The target is a Crp/Fnr family transcriptional regulator from Pedobacter.

Target sequence: MEKNTDLGDFLAGHSGVFFLINGLIRKYSMFENKEITLGFVFEKDLFGSDIINECYFEHNRIGLQTLEKTTVIFVPYVMLEKLKTQCKESIVLFDKIIRRKLSDLNYQSAISRIPNATSRYNMFCKSVPYPDRIQGKFLASYLAMREETLSRIRHHSSIV

Starting minibinder sequence: GVYLYLAETPGGGDTTVIVVGPPPPPPPNVKRLDDEQVEAVRDLLVDVFKTFVDDDDDDALVEAVARAILRLAAQ

Backbone model:
């Protein structure tokens, strides 16, 4: 039985959308008994908890770990389904959200293909609002580099 | 209704969860928010939704959706 601190465990048996008001959330999974970081969520963003029911690697669920003191608003999918029938504006809004999320995911996928580690780091930092809030071990995992490599890159970037 | 939960995360910090609609089985001491606090929740939903739309005429779209979510939660 896998234990973690994610928001899905708090709301076990229910799925929906989390709206991140304050805080920082890391998405992760296990691969070959090691954590790998899949992404980060910053304030004024939202994400679906349905991710926690997916298994990318064997039977390991996706984890949603809070990295800071966090406030979220949770709206169950059953409510969002009712919303679609009772508020036609929601269909338009959800389409915009989904298209934006797909575009963002494709962009992160492209960044992950950059061979040069310094370039990969620099492009990532331009793609998110608060890159300096991310602990080095989690960012190194996300960018597929060793923590020592990331530390050297960050130190050089701070020195003009 | 709209309800306030406090949750601890073993991984790093305290988490406050505001649940819109019928909650899952909660920890004890769930607090139901009053009308003013629910209005604040609506404003927070609007702030998040606005990040996904253009600045022009989409404010009405965002406001309509946020209002409808909270209307459904009240049922």
């Amino acid at each position: 039985m896998e234990k973690n601190t994610d928001l899905g465990d708090f709301l076990a048996g229910h799925s929906g959308v989390f709206f991140l008001i304050n805080g920082l959330i890391r998405k992760y999974s296990m691969f070959e008994n090691k954590e790998i970081t899949l992404g980060f969520v910053f304030e004024k963003d939202l994400f679906g908890s349905d991710i926690i029911n997916e298994c990318y690697f064997e039977h390991n669920r996706i984890g949603l770990q809070t990295l800071e003191k966090t406030t979220v608003i949770f709206v169950p999918y059953v409510m969002l389904e009712k919303l679609k029938t009772q508020c036609k504006e929601s269909i338009v809004l959800f389409d915009k959200i989904i298209r934006r999320k797909l575009s963002d995911l494709n962009y992160q996928s492209a960044i992950s293909r950059i061979p040069n580690a310094t370039s990969r780091y620099n492009m990532f930092c331009k793609s998110v609002p608060y890159p300096d809030r991310i602990q080095g071990k989690f960012l190194a995992s996300y960018l597929a580099m060793r923590e020592e490599t990331l530390s050297r890159i960050r130190h050089h970037s701070s020195i003009v | 209704g709209v309800y306030l939960y406090l949750a601890e995360t073993p991984g790093g910090g305290d988490t406050t969860v505001i649940v819109v609609g019928p909650p899952p089985p909660p920890p004890p001491n769930v607090k139901r928010l009053d009308d003013e606090q629910v209005e604040a929740v609506r404003d927070l939903l609007v702030d998040v939704f606005k990040t996904f739309v253009d600045d022009d005429d989409d404010d009405a779209l965002v406001e309509a959706v946020a209002r409808a979510i909270l209307r459904l939660a009240a049922q």

All structures here are predicted, and every binding outcome is computed from them rather than measured.

## Candidate 1

Under A7V and P24L, predicted binding to the target is better than that of the starting design, and both substitutions are kept. In the binder's first strand, Val7 meets target Phe10 as alanine did. Binder loop residue Pro24 had no stable partner, whereas Leu24 reaches target Phe10 and His14, and binder Pro25 now also meets that histidine. Added nonpolar cover for these rings may explain the gain, although neither substitution is tested alone.

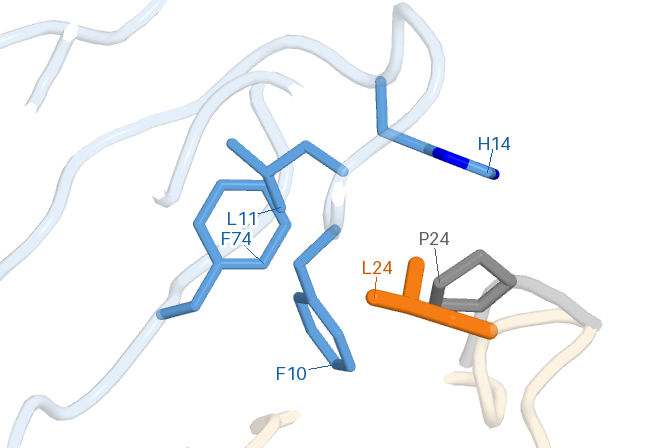
P24L with target Phe10, Leu11, His14 and Phe74, showing the old side chain in gray, the new in orange and target residues in blue. Throughout, dashed lines are the polar contacts of just the one model drawn; a bond that most other predictions lack is treated as absent in the text.

## Candidate 2

If the binder undergoes L61R, its complex is expected to form about as readily as that of the best design so far, so Leu61 stays. In the binder's second helix, this leucine lies against target Glu89, Val92, Leu93 and Lys96. Arginine adds a salt bridge to target Glu89 but brings a positive charge close to target Lys96, and the two effects may cancel.

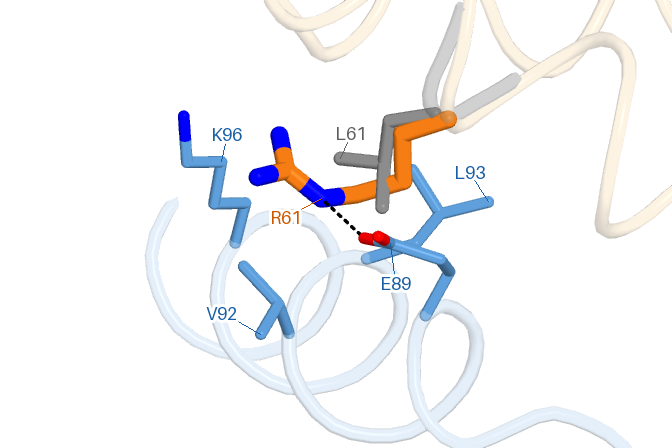
L61R among target Glu89, Val92, Leu93 and Lys96.

## Candidate 3

For D14E, computed binding is higher, and the substitution is carried forward. At this position in the binder's second strand, both acids only graze target Lys69 and Thr70, while binder Pro10 gains a contact with target Thr5. The longer glutamate may better approach the lysine's positive charge, but the contacts do not establish this.

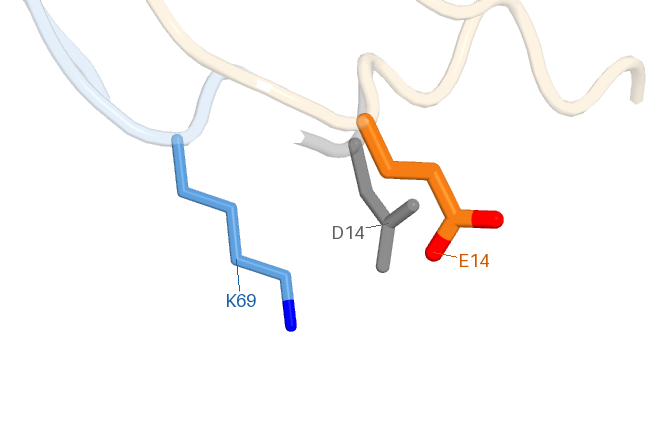
D14E beside target Lys69.

## Candidate 4

Were the binder to take on T16N, G21I and D58E, the predicted result would be reduced binding, so none is kept. Second-strand Asn16 retains the backbone hydrogen bonds to target Thr70 and Val72 and adds a hydrogen bond to target Thr71. Binder loop residue 21 remains peripheral, and second-helix Glu58 preserves the salt bridge to target Lys96. The cost may lie elsewhere, since binder Val19, Leu24 and Phe52 lose contact with target Phe74, Phe10 and Asp45, respectively.

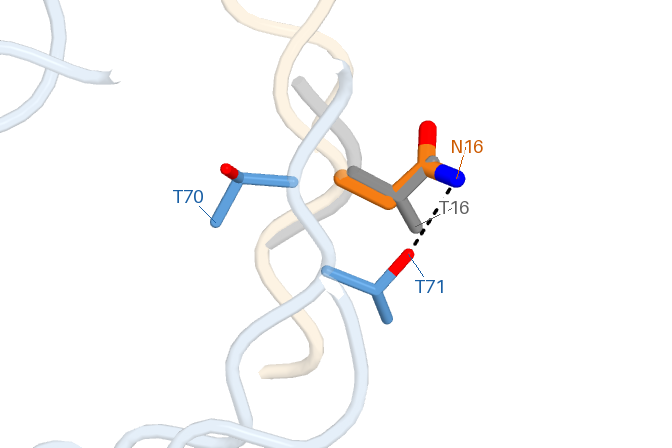
T16N alongside target Thr70 and Thr71.

## Candidate 5

The expected effect of T16E is that binding gets neither stronger nor weaker, and the binder keeps Thr16. Glutamate maintains the backbone pairing and adds a hydrogen bond to target Thr71, while binder Pro10 parts from target Thr5. The main-chain bonds, common to every residue tried here, may matter more than an extra polar contact.

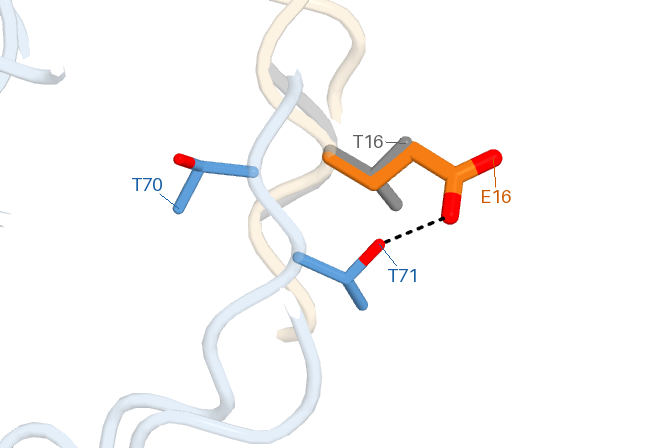
T16E alongside target Thr70 and Thr71.

## Candidate 6

In the mutant carrying L61V and R71N, modelled binding is preserved, and neither substitution is adopted. Of leucine's target partners, the shorter Val61 keeps only Glu89, giving up Val92, Leu93 and Lys96. Further along the binder's second helix, Asn71 drops arginine's marginal contact with target Gln86. Together with L61R, this suggests that binder position 61 is tolerant despite its broad contact surface.

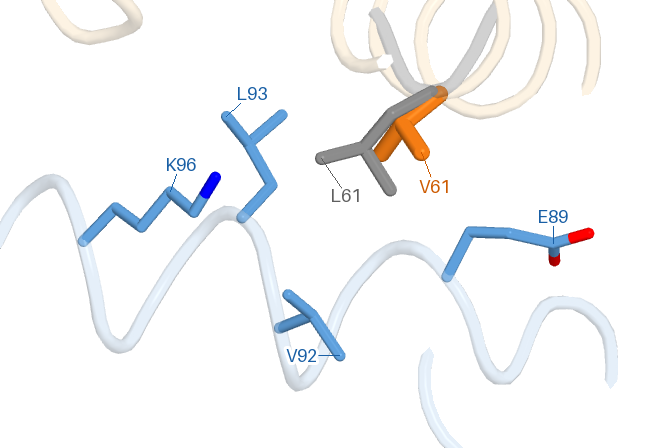
L61V with target Glu89, Val92, Leu93 and Lys96.

## Candidate 7

Under P25S, predicted binding is essentially unaffected, and proline stays. Both residues merely brush target His14 from a binder loop, so the exchange appears to remove little and add little.

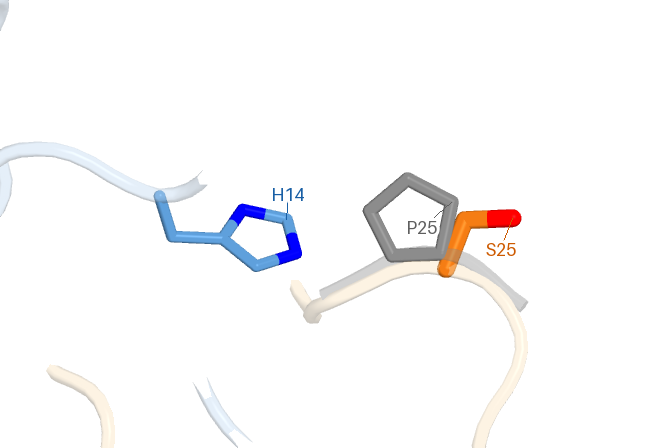
P25S near target His14.

## Candidate 8

If the binder undergoes Y5F, E8D and V17M, the complex is predicted to form less readily, and the set is dropped. Second-strand Met17 adds target Leu11 and Phe74 to valine's partners, Phe10 and Val72. In the binder's first strand, however, Phe5 only skims target Phe10, and position 8 still lacks a stable partner. Binder Leu24 also loses target Phe10. The longer methionine might crowd its neighbors off that ring, but its effect is not isolated.

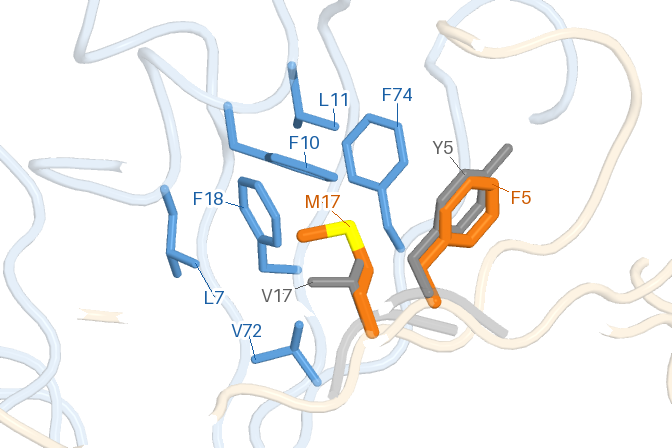
V17M and Y5F with target Leu7, Phe10, Leu11, Phe18, Val72 and Phe74.

## Candidate 9

For G11V, F49W and A64Y, computed binding is steady, and the best design so far stands. Binder loop residue Val11 engages target Gln65 and Leu67, where glycine made little contact, and second-helix Tyr64 adds target Cys87. In the first helix, Trp49 keeps target Phe19, Leu93 and Ile97 but trades Leu46 for Phe94. Neighboring binder residues Val48 and Phe52 lose contacts, which may offset the gains.

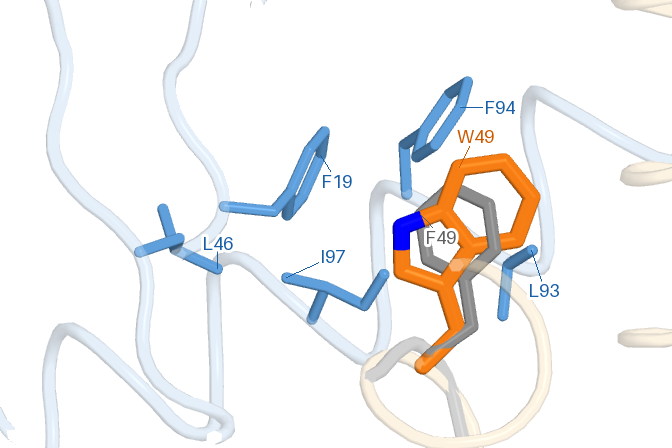
F49W among target Phe19, Leu46, Leu93, Phe94 and Ile97.

## Candidate 10

Were the binder to take on G21M, the modelled result would be weaker binding, so glycine is retained. Either loop residue scarcely reaches target Met79, but with methionine, binder Leu24 leaves target Phe10 and His14. Glycine may permit a loop shape that positions this leucine, an interpretation that also fits the candidate containing G21I.

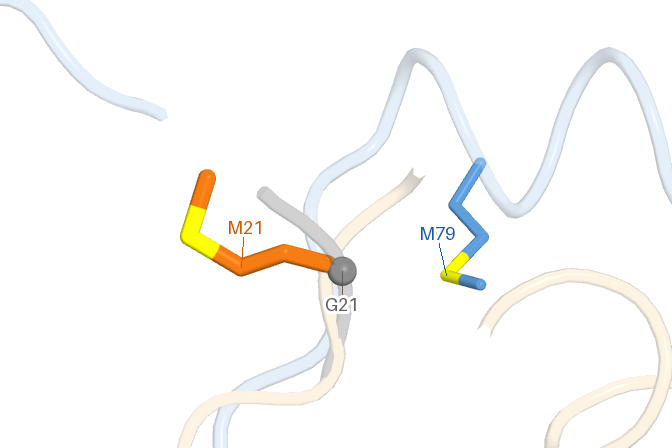
G21M near target Met79.

## Candidate 11

The predicted effect of V19I, V20W and V48E is that binding gets weaker, and all are discarded. In the binder's second strand, Ile19 still meets target Phe74 and Trp20 adds target Met79. First-helix Glu48 gains target Ile21 and a hydrogen bond to the backbone of target Lys44, but loses valine's contacts with target Asp45 and Leu46. A carboxylate plausibly suits this partly nonpolar, partly acidic site poorly, although the bulky tryptophan could also contribute.

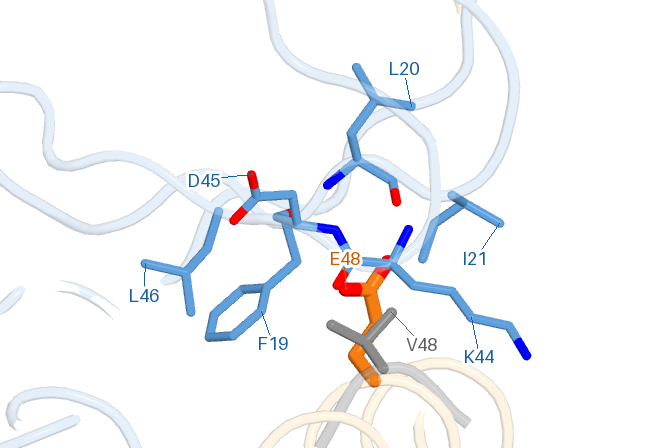
V48E with target Phe19, Leu20, Ile21, Lys44, Asp45 and Leu46.

## Candidate 12

In the mutant carrying I18S, F49L and L72F, predicted binding is greatly diminished, and none is kept. Binder Ile18 formed backbone hydrogen bonds with target Val72 and Phe74 and rested against target Ile73, whereas Ser18 holds no stable contact. First-helix Leu49 loses target Leu46 and Ile97, while second-helix Phe72 adds target Met79 and Gln86. Disrupted strand pairing is a plausible cause, since serine favors strands less than isoleucine does, but the smaller side chain at binder position 49 may share responsibility.

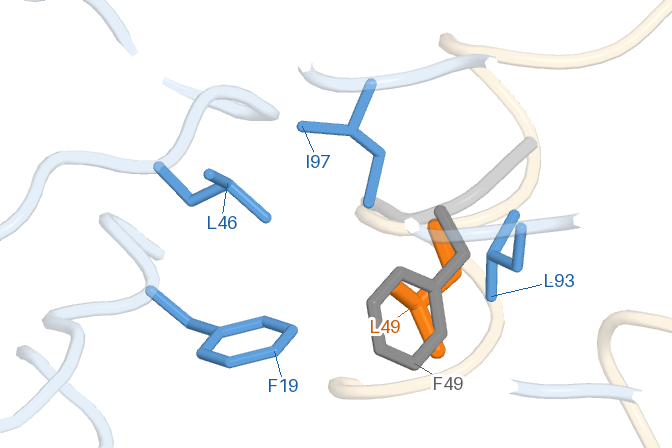
F49L among target Phe19, Leu46, Leu93 and Ile97.

## Candidate 13

Under A64I, modelled binding is about the same, and alanine remains. Both side chains contact only target Glu89 from the binder's second helix, so the added nonpolar bulk apparently finds nothing new to cover.

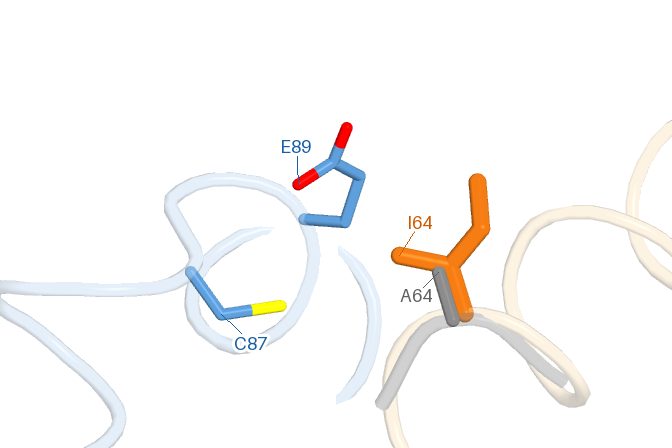
A64I beside target Cys87 and Glu89.

## Candidate 14

If the binder undergoes P25K and V41K, the complex is expected to form about as readily, and neither is adopted here. Unlike the loosely engaged proline, binder Lys25 forms a salt bridge with target Glu2 and lies against target Phe10, which binder Leu24 releases. First-helix residue 41 stays at the fringe of target Ile73. Binder Val7 and Glu8 gain contacts with the target's N-terminus, but the rearrangement brings no evident net benefit.

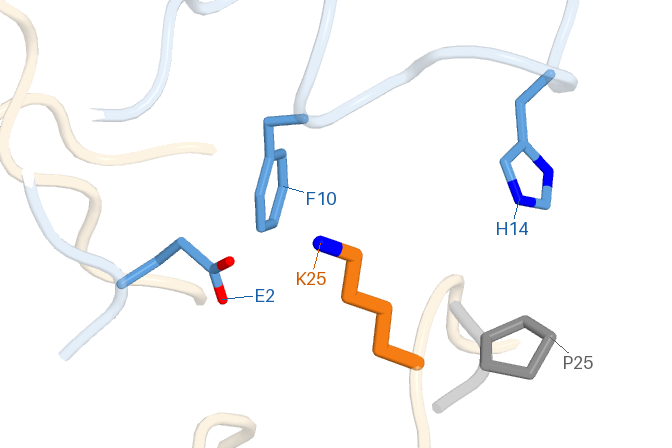
P25K with target Glu2, Phe10 and His14.

## Candidate 15

For E8F, L45A and Q75I, computed binding is lower, and the set is rejected. Binder positions 8 and 75 have little or no target contact before or after. In the first helix, Leu45 spanned target Phe19 and Ile73, whereas alanine reaches only the former, and binder Leu44 also loses target Ile73. Thinner hydrophobic packing here is the most direct explanation, though it is not tested separately.

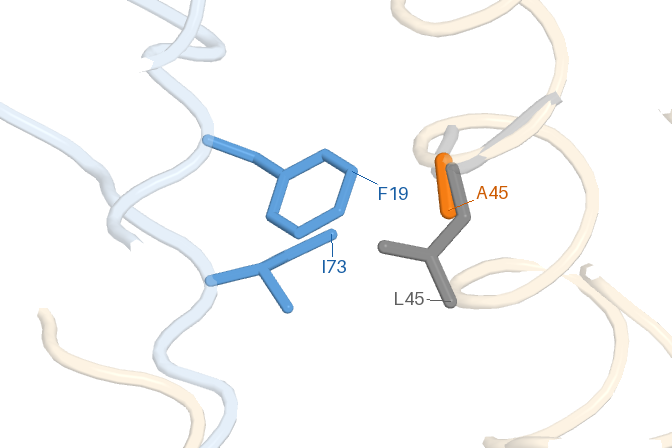
L45A with target Phe19 and Ile73.

## Candidate 16

Were the binder to take on G11A, V20L and I69V, the expected result would be a decline in binding, so none is retained. Binder Ala11 loses glycine's faint loop contacts. Second-strand Leu20 adds target Ile73, while second-helix Val69 keeps target Leu83 but no longer reaches target Val75. Binder Leu44, Leu45 and Val48 also lose contacts, suggesting that even conservative exchanges can disturb how the strand and helices fit the target together.

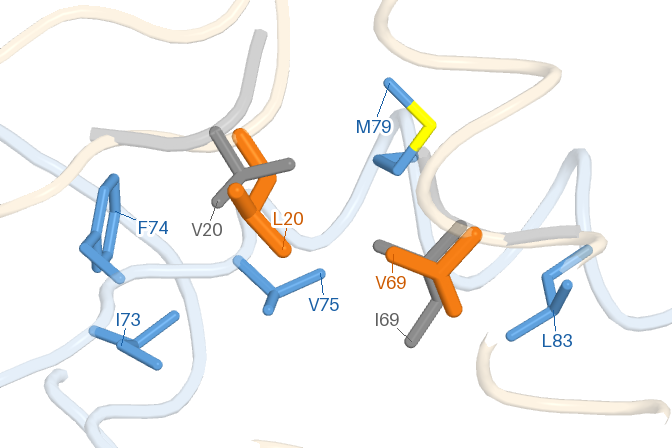
V20L and I69V with target Ile73, Phe74, Val75, Met79 and Leu83.

## Candidate 17

The predicted effect of P10L, V20W and A64F is that binding gets much weaker, and all are dropped. Binder loop residue 10 shifts from target Asn4 and Thr5 to Gln65 and Thr66, while binder residue 64 still meets target Glu89. Binder Trp20 again adds target Met79, but binder Val48 and Phe49 lose target Leu46, and binder Ile69 loses target Val75. Tryptophan may displace the helices, consistent with candidate 11, although it is never tested alone.

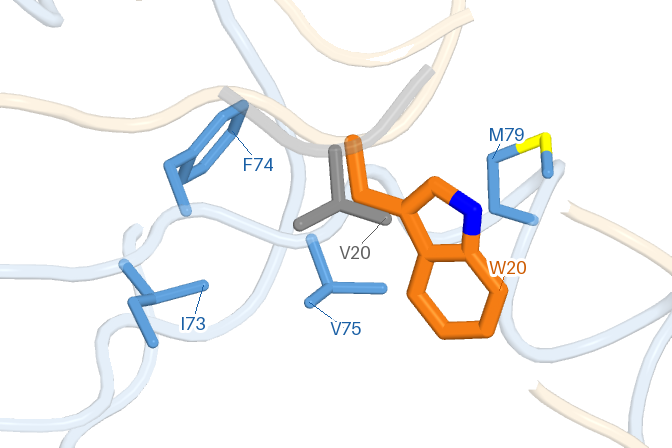
V20W with target Ile73, Phe74, Val75 and Met79.

## Candidate 18

In mutant V19W, modelled binding is preserved, and valine stays. From the binder's second strand, tryptophan keeps target Phe74 and adds target His14 and Pro76, while binder Pro10 loses target Thr5. Adjacent strand side chains point in opposite directions, which may explain why bulk seems easier to accommodate at binder position 19 than at 20.

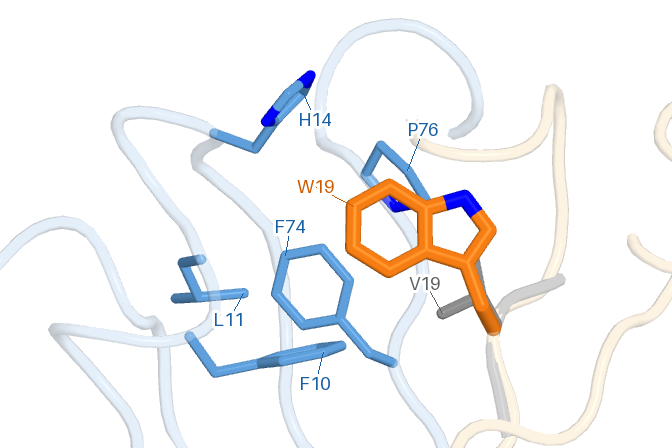
V19W with target Phe10, Leu11, His14, Phe74 and Pro76.

## Candidate 19

Under P10K, G11L and P25K, predicted binding is better, and all are kept. Binder Lys10 forms a backbone hydrogen bond with target Asn4, perhaps helped by the amide hydrogen that proline lacks, and binder Glu8 also bonds to that residue's backbone. Binder Leu11 replaces glycine's faint contacts with packing against target Gln65 and Phe138, and binder Lys25 meets target Phe10. Binder Phe52 loses target Asp45. Because P25K brought no gain alongside V41K, the changes at binder positions 10 and 11 are plausible contributors, but none of the three is isolated.

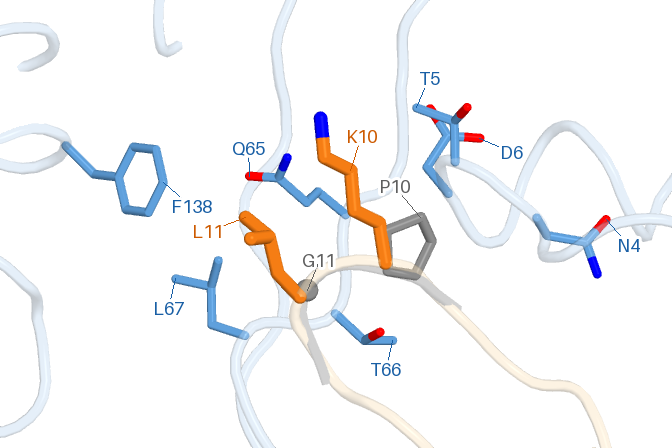
P10K and G11L with target Asn4, Thr5, Gln65, Thr66, Leu67 and Phe138.

## Final design and target preferences

Candidate 19 is the best overall, with predicted binding far better than at the start and a confidently modelled interface. It carries A7V, P10K, G11L, D14E, P24L and P25K.

Final sequence: GVYLYLVETKLGGETTVIVVGPPLKPPPNVKRLDDEQVEAVRDLLVDVFKTFVDDDDDDALVEAVARAILRLAAQ

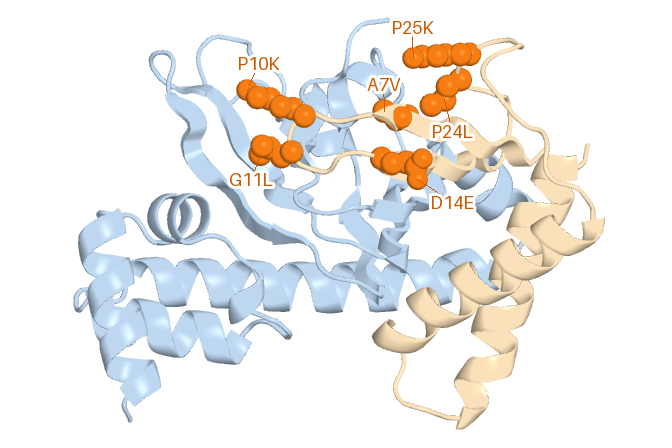
The final complex, with the target in pale blue, the binder in pale orange and side chains that differ from the start as orange spheres.

The predictions favor a binder strand whose positions 16, 18 and 20 pair with the backbone of target Thr70, Val72 and Phe74, with β-branched isoleucine at 18 and valine at 20. Beside it, binder Leu44, Leu45, Val48, Phe49, Phe52 and Ile69 cover a hydrophobic surface that includes target Phe19, Leu46, Ile73, Leu83 and Ile97. The computed gains arise around this core: glutamate at binder position 14 near target Lys69, nonpolar residues at 7 and 24 around target Phe10, and the combination of lysine at 10 and 25 with leucine at 11.

Binder positions 19, 61 and 64 tolerate the alternatives tried, without predicted benefit. The predictions favor keeping glycine at binder position 21. Less certainly, because the substitutions came in groups, they favor avoiding serine at 18, larger residues at 20, a negative charge at 48, and smaller side chains at 45, 49 and 69.